Nanobody Mutations Against a DUF1499 Domain Protein

What does the binder cover on its target? The target is a DUF1499 domain-containing protein from Halomonadaceae, and the covered surface joins a loop carrying an exposed tryptophan to nearby acidic residues, the start of a helix and part of a strand. The binder is a nanobody, a single antibody domain that reaches its target mainly through three loops, CDR1, CDR2 and CDR3. All structures here are computed, and every gain or loss of binding is a forecast, not a laboratory result.

Target sequence: MITNPLTSKRPQTLGVHQGKLASCPSVPNSVCSQAEDTAHYIEPLDPGWRTKKELMRRLKSALTACEEAEIITATDDYLHAECHSSLGFVDDLELLWSEEEGVCHVRSASRLGVTDLGKNRARVEKLRMLLEGWGFCE

Starting nanobody: QVQLQESGGGLVQPGGSLRLSCIASGRSLSNSNLGWFRQVPGKERTFVSGIRWNNGRTYYVNSVKGRFTISRDRAKNTVYLQMNSLKPEDTAVYYCAALYYSDEFAYWGQGTQVTVSS

Computed backbone of the complex, before any changes:
């Protein structure tokens, strides 16, 4: 089987652009809390009774423990993790804290393919459940 | 620094009601959570209820859902906890707390005693 090496390249969309995460592509392989359309929209992550620092720390821990993700960039306000499959496919998870809104925006997107079979939405909802204390990996 | 002053505690019979108030001063409540914790002697403070100041979203521990209601008065910088159908296990010192998103620590009031007893 020939794997596509483009799935390992980090897309130029990663990071914060004009205070926002990138939009979601038109195909059903991503979820974005800043999306305007219902197909890609997902609710941002609510900190609950946590500071920004505690929220970001807990999310980082959950990603490394439960999603087997590799943290690529982590600042006080932004986090990027790569979620790798055994077949070399990569999903990018990005988190961006919004002080004004008091929530953590999220984008979870596959680098390649026309569908993710719901994987990116399931990943974000698992993180939400862990923040509420209903799921536990540690 | 924000200063928090609780009031409204007291002695009440089971099934009764109390309303706690918490007045905040000294710092804007923008970008914060306000809430109530309670503590029984010898045990850690535990979360009871909270409210996000900016948009009014509320949170409750399961044991008080349906009995307690948190609310805010933005003009008075005040948070209320309406406690109905009180049970002896609700007996505790109740603390008002403020947690700003960018801070590392919560701010606490001095506490008000709630006692539910025949």
């Amino acid at each position: 089987m020939i794997t596509n090496p483009l799935t390992s390249k980090r897309p130029q969309t990663l990071g914060v652009h004009q205070g926002k995460l990138a939009s979601c592509p038109s195909v059903p392989n991503s979820v974005c809390s800043q999306a305007e359309d219902t197909a890609h929209y997902i609710e941002p992550l609510d900190p609950g009774w946590r500071t920004k620092k505690e929220l970001m720390r807990r999310l980082k821990s959950a990603l490394t423990a439960c999603e087997e993700a590799e943290i690529i960039t982590a600042t006080d306000d932004y986090l990027h993790a790569e979620c790798h499959s055994s077949l070399g496919f990569v999903d990018d998870l990005e988190l961006l804290w919004s002080e004004e809104e008091g929530v953590c925006h999220v984008r979870s997107a596959s680098r390649l393919g026309v569908t993710d079979l719901g994987k990116n939405r399931a990943r974000v909802e698992k993180l939400r459940m862990l923040l509420e204390g209903w799921g536990f990996c540690e | 620094q924000v200063q928090l002053q609780e009031s409204g505690g007291g002695l009440v019979q089971p099934g009764g009601s109390l309303r706690l108030s918490c007045i905040a001063s000294g710092r804007s409540l923008s970008n914060s959570n306000l809430g109530w914790f309670r503590q029984v002697p010898g045990k850690e403070r535990t979360f009871v209820s909270g409210i996000r100041w900016n948009n009014g979203r509320t949170y409750y521990v399961n044991s008080v859902k349906g009995r307690f209601t948190i609310s805010r008065d933005r003009a008075k910088n005040t948070v209320y906890l309406q406690m109905n159908s009180l049970k002896p296990e609700d007996t505790a010192v109740y603390y008002c707390a403020a947690l700003y998103y960018s801070d590392e620590f919560a701010y606490w009031g001095q506490g008000t005693q709630v006692t539910v007893s025949s």

Residues are numbered sequentially along each chain shown, not by an antibody scheme.

How does the starting design hold on? In its modelled complex, target W49 is the centre. Binder N33 (CDR1) packs on it and hydrogen-bonds through its side chain to the backbone of G48. Framework residues F37 and F47 and CDR3 residues A97 and L99 also pack on W49, and L99 reaches R50 and T51. In CDR2, R52 and R57 form salt bridges with D46, R57 also pairs with E43, and Y59 hydrogen-bonds to D46. In CDR3, Y101 packs on W97 and G102 and shares a backbone-to-backbone hydrogen bond with K52, while E104 pairs with K53. This design is the first baseline.

1. Problem: What happens when CDR2 takes R52N and CDR3 takes Y101D and D103N? Solution: The combination is predicted to weaken binding severely, so the baseline stays. R52 had a salt bridge with D46 and packed on P47, Y101 lay on W97 and G102, and D103 only grazed T51. With the mutations, the model gives no reliable placement for any of the three. One likely factor is that asparagine lacks the positive charge that arginine offers D46, though the step cannot separate the three changes.

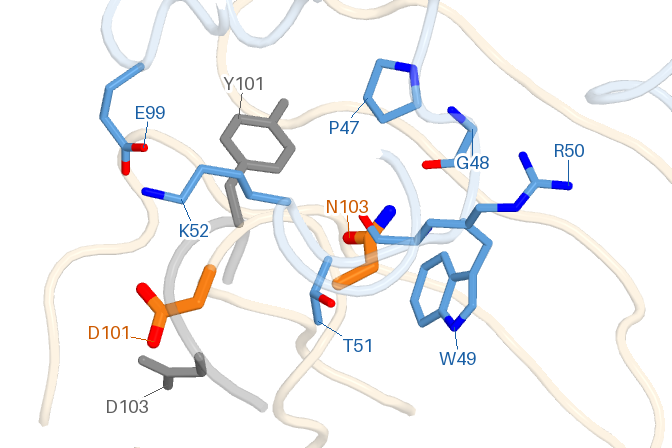
Close-up of Y101D and D103N laid onto the earlier design's pose, with old side chains gray, new ones orange and target residues including W49, T51 and K52 blue. Only one of the repeated predictions is pictured each time, with dashes for its possible hydrogen bonds; some don't hold up in repeat predictions, and the text doesn't count them.

2. Problem: Can the same CDR2 position take a greasy side chain, R52L, alongside L99F in CDR3? Solution: This pair ranks far worse than the baseline and is dropped. Before the change, R52 pairs with D46 and rests on P47, while L99 packs on W49, R50 and T51. Afterwards neither new residue has a dependable position. Leucine is uncharged and cannot replace the salt bridge, which probably contributes; the share due to L99F remains unknown.

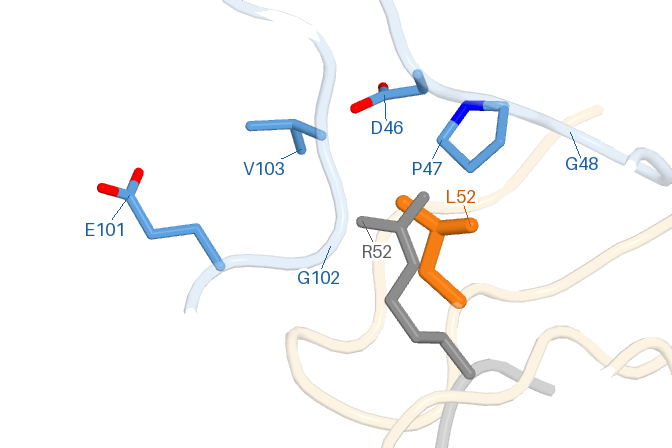
Close-up of R52L, with target residues including D46, P47 and G102.

3. Problem: What do N33T in CDR1 and L99D and Y101Q in CDR3 do together? Solution: They are predicted to be strongly deleterious, and the starting design remains the baseline. N33 loses its contacts with G48 and W49, L99 its packing on W49, R50 and T51, and Y101 its place against W97 and G102, because no trustworthy docked arrangement emerges. A plausible reason is that L99D puts a charged group where a nonpolar one had packed against a tryptophan. The other two mutations may matter just as much.

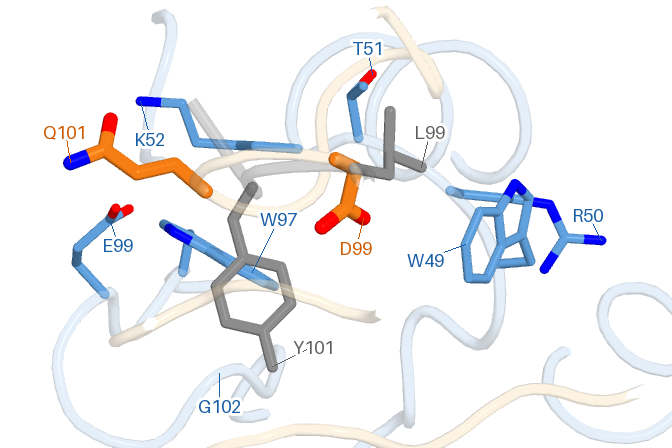
Close-up of Y101Q and L99D laid onto the earlier design's pose, with target residues including W49, K52 and W97.

4. Problem: How does the baseline respond to N33A and L34M in CDR1 with N54S in CDR2? Solution: The trio is predicted to strengthen binding, and all three mutations carry forward. A33 gives up the hydrogen bond to the backbone of G48 but still packs on W49. M34 touches W49 as lightly as L34 did, and S54 brushes E101 where N54 brushed E100. Elsewhere, Y101 adds packing on P47 and S102 gains a hydrogen bond to E99, while E104 loses its salt bridge with K53. Perhaps small, nonpolar alanine suits the face of W49 better than polar asparagine, but the three are not tested apart.

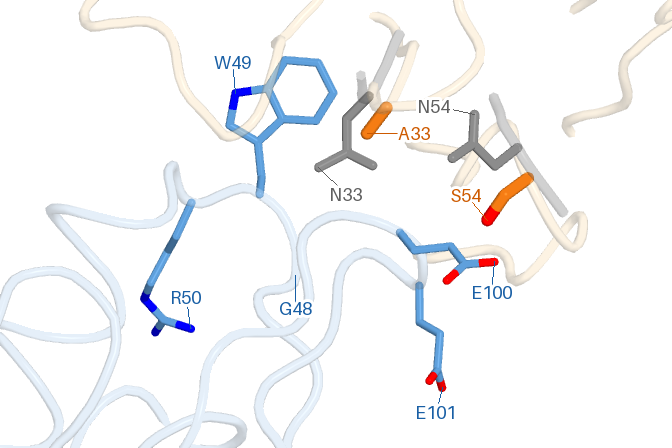
Close-up of N33A and N54S, with target residues including G48, W49 and E101.

5. Problem: From this new baseline, what follows from A33R in CDR1 with Y101P and E104Q in CDR3? Solution: The set ranks much worse, and none of it is kept. A33 had packed on W49, Y101 had packed on P47, W97 and G102 and bonded through its backbone to K52, and E104 had merely skimmed T51. The variant leaves all three without a believable pose. Arginine is long and charged where alanine is small and nonpolar, so crowding beside W49 may be part of the problem.

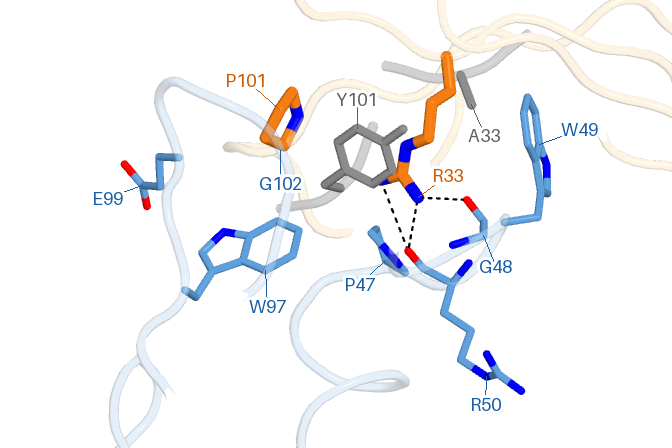
Close-up of Y101P and A33R, with target residues including P47, W49 and W97.

6. Problem: Does the baseline tolerate Y59H in CDR2 together with A106P in CDR3? Solution: This pair is predicted to weaken binding, though the interface is still modelled, and the baseline does not change. Y59 had hydrogen-bonded to D46 and packed on D46 and G48; H59 only skims those two residues. N31 gains a side-chain hydrogen bond to the backbone of E99. Position 106 makes no steady target contact before or after, so its effect cannot be read from the interface. The loss of the tyrosine's contacts is a reasonable, unproven explanation for the decline.

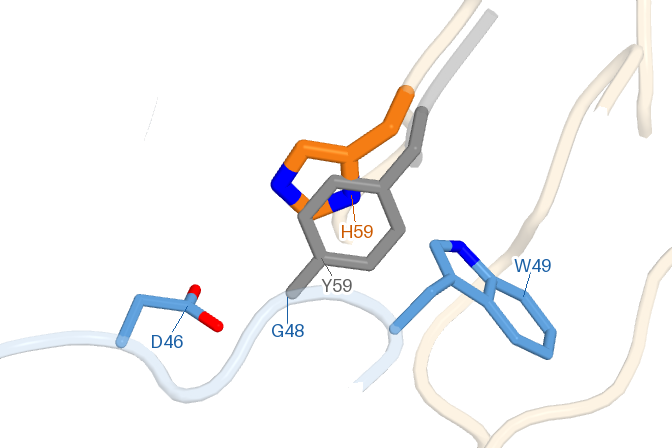
Close-up of Y59H, with target residues D46, G48 and W49.

7. Problem: What if A33N restores the original CDR1 residue while CDR3 takes L99K and Y101R? Solution: Binding is predicted to fall sharply, and the mutations are set aside. The baseline has A33 and L99 packed on W49, L99 also on R50 and T51, and Y101 against P47, W97 and G102. None of these contacts can be confirmed in the variant, whose docking is uncertain. L99K probably hurts by placing a charge in a nonpolar contact, yet the result belongs to the set as a whole.

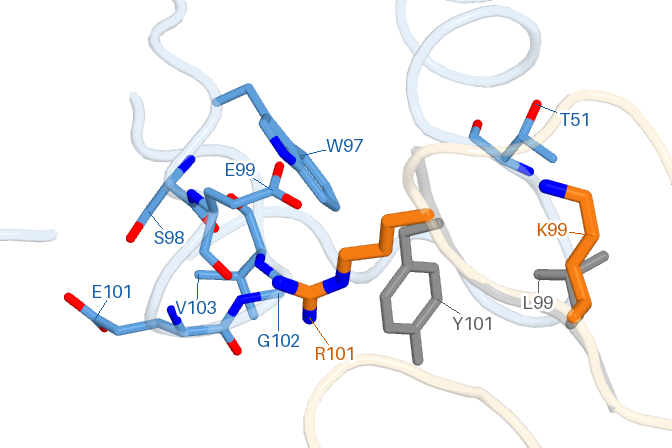
Close-up of Y101R and L99K laid onto the earlier design's pose, with target residues including T51, W97 and G102.

8. Problem: How do R57H in CDR2 and A97W and Y101T in CDR3 fare? Solution: They are predicted to be highly deleterious as a group, so the baseline is unchanged. R57 had salt bridges with E43 and D46, A97 packed on W49, and Y101 covered P47, W97 and G102. The model cannot place any of the replacements with confidence. Tryptophan is far larger than alanine, so A97W may not fit in the space beside W49, but no variant tests it alone.

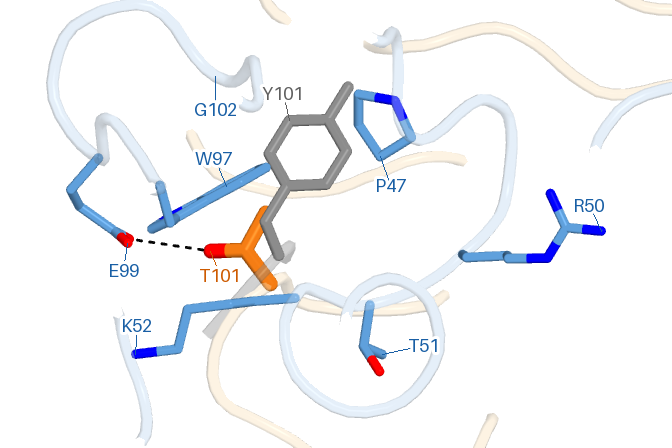
Close-up of Y101T, with target residues including P47, K52 and W97.

9. Problem: Y59H returns, now with M34F in CDR1 and D103E in CDR3; what changes? Solution: This combination ranks better, and all three mutations join the baseline. H59 no longer sits by D46 and G48 but packs on G133 and W134. F34 lightly touches W134 as well as W49, and E103 stays at the edge of T51. A33 now packs on W134 too, and N31 hydrogen-bonds to the backbones of E99 and E100, while F47 loses its packing on W49. Contact between the aromatic rings of H59 and W134 may help, though M34F and D103E arrive at the same time.

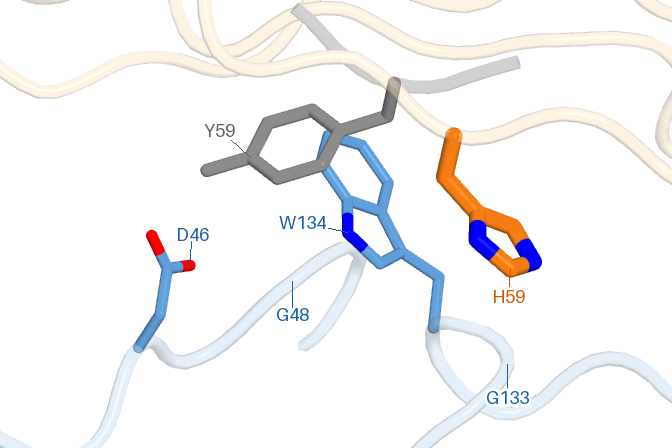
Close-up of Y59H, with target residues D46, G48, G133 and W134.

10. Problem: What does A106P do when it is paired with Y100F, both in CDR3? Solution: The pair is predicted to be beneficial, and both mutations are carried forward. The direct contacts scarcely move: position 100 grazes T51 and position 106 grazes W49, before and after. The interface therefore does not explain the gain, and nothing here shows which mutation brings it.

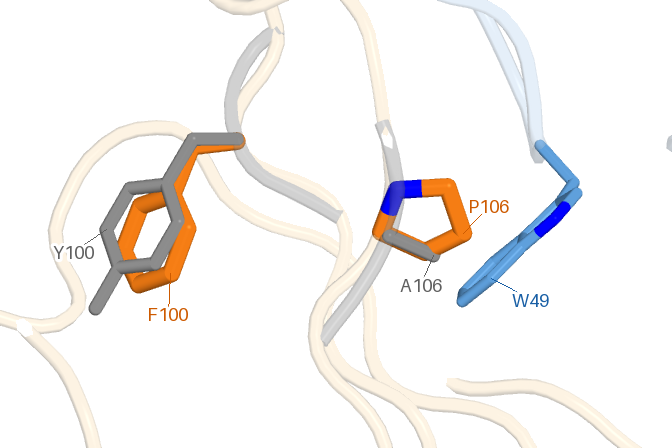
Close-up of A106P and Y100F, with target residue W49.

11. Problem: Can the baseline absorb N31D in CDR1 with I51F and R52G in CDR2? Solution: No; the trio ranks far worse and is rejected. In the baseline, N31 hydrogen-bonds to the backbones of E99, E100 and G102, I51 brushes W134, and R52 joins its salt bridge with D46 to hydrogen bonds with the backbones of E101 and G102. All of this becomes uncertain in the variant. N31D sets a negative charge near target glutamates, where repulsion is likely, but R52G and I51F are equally open to blame.

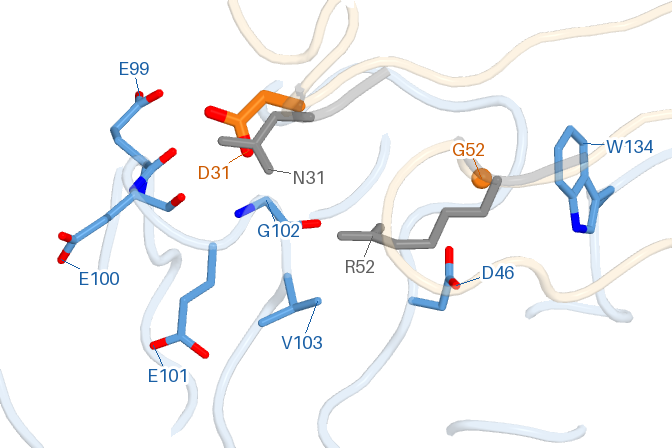
Close-up of R52G and N31D laid onto the earlier design's pose, with target residues including D46, E99 and E100.

12. Problem: What is the effect of A33Y in CDR1 with G50M and R52Y in CDR2? Solution: Binding is predicted to weaken drastically, and the baseline holds. A33 packs on both W49 and W134, G50 lies lightly against W134, and R52 links to D46, E101 and G102. No replacement gets a credible position. Tyrosine is much bulkier than alanine, so A33Y may crowd the two tryptophans; the CDR2 changes could also be responsible.

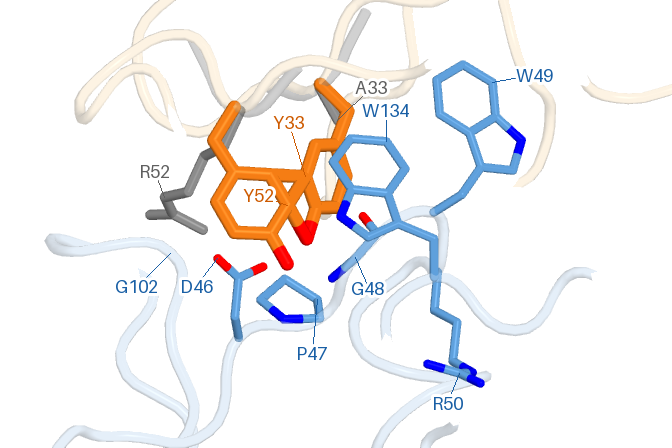
Close-up of R52Y and A33Y laid onto the earlier design's pose, with target residues including D46, W49 and W134.

13. Problem: Do the glycines accept side chains, with G35D in CDR1 and G50K in CDR2, plus I51L? Solution: The three together are predicted to be severely deleterious and are not adopted. G35 makes slight contact with W49, and G50 and I51 with W134. In the variant the binding arrangement is no longer dependable. Glycine is the smallest residue, so adding charged side chains beside tryptophans is a probable source of trouble, with the part played by I51L unclear.

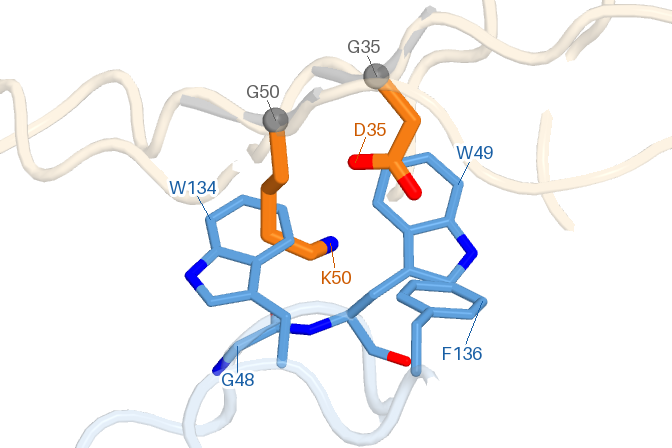
Close-up of G50K and G35D laid onto the earlier design's pose, with target residues including W49 and W134.

14. Problem: What results from L99K and Y101I, both in CDR3? Solution: The pair ranks far below the baseline, which stays in place. L99 had packed on W49, R50 and T51, and Y101 on P47, W97 and G102, with its backbone bonded to K52. Neither replacement is placed reliably. Isoleucine keeps a nonpolar character at 101 but loses the aromatic ring, a possible cause that cannot be separated from the new charge at 99.

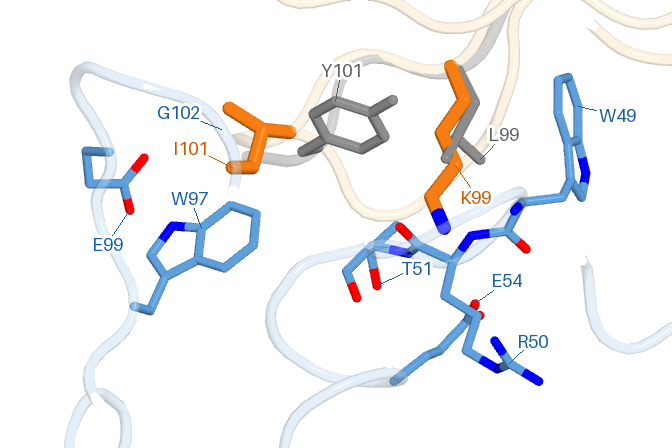
Close-up of Y101I and L99K laid onto the earlier design's pose, with target residues including W49, T51 and W97.

15. Problem: How do the milder-looking N31S in CDR1 and I51V and H59F in CDR2 behave? Solution: They are predicted to weaken binding greatly, and the baseline is retained. S31 hydrogen-bonds to the backbone and side chain of E99 but loses N31's links to E100 and G102. V51 still brushes W134, F59 still packs on G133 and W134, and S102 gains a hydrogen bond to E99, while F47 leaves W134. Serine's shorter side chain may account for the lost N31 contacts, but the surviving interface does not fully explain so large a drop.

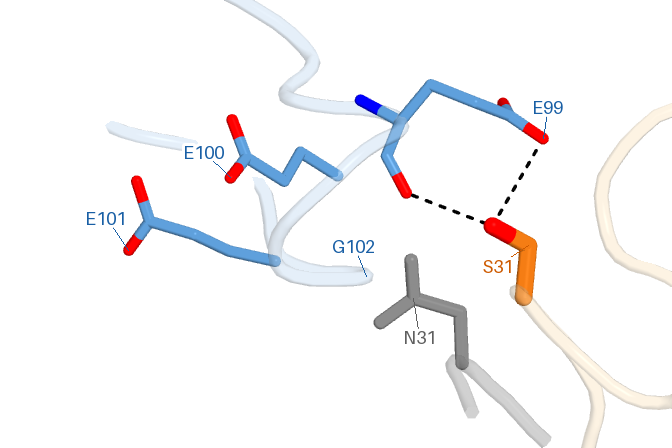
Close-up of N31S, with target residues E99, E100, E101 and G102.

16. Problem: What happens if H59Y and F100Y restore two original residues while position 106 takes P106L? Solution: The set is predicted to be strongly deleterious, so H59, F100 and P106 stay. Y59 goes back to D46 and G48, leaving G133 and W134. L106 gains packing on W49, as does F47, and S102 bonds to E99, but N31 loses its contacts with E100 and G102. Losing the aromatic contact at W134 may matter; the new packing evidently does not make up for the combined change.

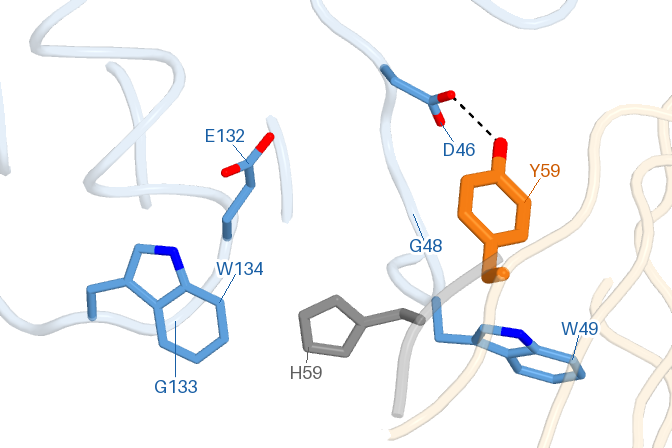
Close-up of H59Y, with target residues including D46, G48, G133 and W134.

17. Problem: Can F34Y in CDR1 and S102Y in CDR3 add useful contacts? Solution: The prediction is a steep loss of binding, and neither mutation is accepted. F34 lightly touches W49 and W134, and S102 sits at the fringe of E99. After the swap, both tyrosines lack a settled pose. Tyrosine is much larger than serine, so S102Y may disturb the fit near E99, although F34Y is not ruled out.

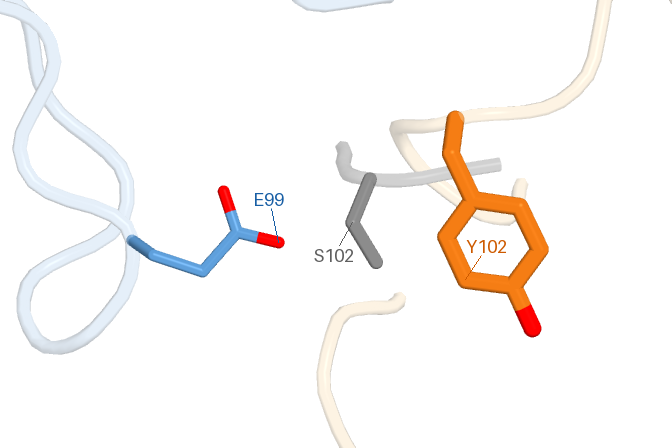
Close-up of S102Y, with target residue E99.

18. Problem: What do A33Y in CDR1 and Y101M and E104Y in CDR3 do to the baseline? Solution: They rank far worse together, and the baseline stands. A33 loses its packing on W49 and W134, Y101 its contacts with P47, W97, G102 and K52, and E104 its faint touch on T51, as the model finds no convincing arrangement. Methionine is nonpolar but not aromatic, which may leave W97 poorly matched; the bulk of A33Y is another candidate.

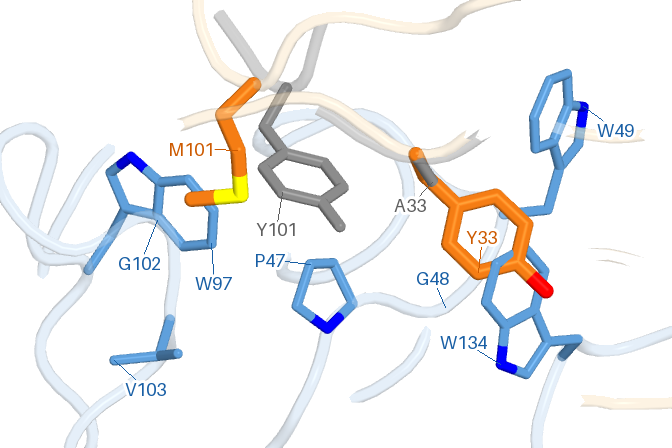
Close-up of Y101M and A33Y laid onto the earlier design's pose, with target residues including W49, W97 and W134.

Which design is best overall? It is the baseline reached in step 10, carrying N33A, L34F, N54S, Y59H, Y100F, D103E and A106P, and it is predicted to bind far better than the start. Besides the contacts described above, its modelled interface has F37 packing on W49 and F136, F47 on W134 and F136, and N62 hydrogen-bonding to the backbone of E138.

Best design: QVQLQESGGGLVQPGGSLRLSCIASGRSLSNSAFGWFRQVPGKERTFVSGIRWSNGRTHYVNSVKGRFTISRDRAKNTVYLQMNSLKPEDTAVYYCAALFYSEEFPYWGQGTQVTVSS

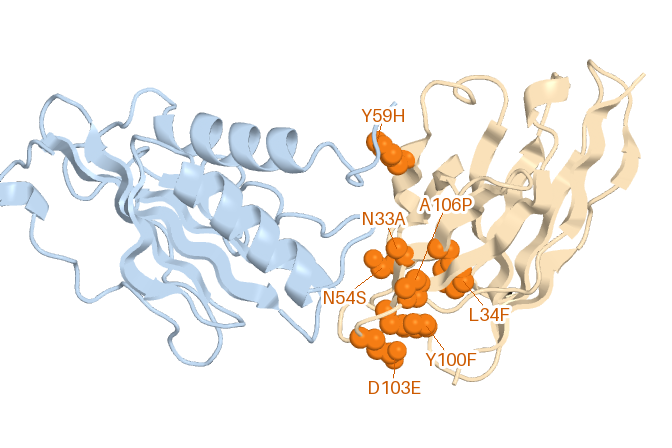
The whole final complex, with the target pale blue, the binder pale orange and the side chains that differ from the start shown as orange spheres.

What does this target want from a binder? The predictions favor a small, nonpolar residue at 33, where alanine faces W49 and W134; threonine, arginine, tyrosine and a return to asparagine all appear in losing sets. They favor leucine at 99 and tyrosine at 101: every set that replaces either one ranks far worse, although neither is ever changed alone. Arginine at 52 looks similarly valuable for its charge opposite D46, since asparagine, leucine, glycine and tyrosine all coincide with large losses. R57 also pairs with acidic residues, but its single test is shared with other mutations.

Position 59 depends on its surroundings. Histidine ranks worse beside A106P in step 6, yet belongs to the better set in step 9, where it reaches W134. Proline at 106 likewise appears in both a losing and a winning pair. Asparagine at 31 seems worth keeping for its bonds to the E99 to G102 stretch. What to avoid, as far as these combined tests can show, is bulk at 33 or 97, charge at 99, side chains on the glycines at 35 and 50, and added negative charge near the target's glutamates.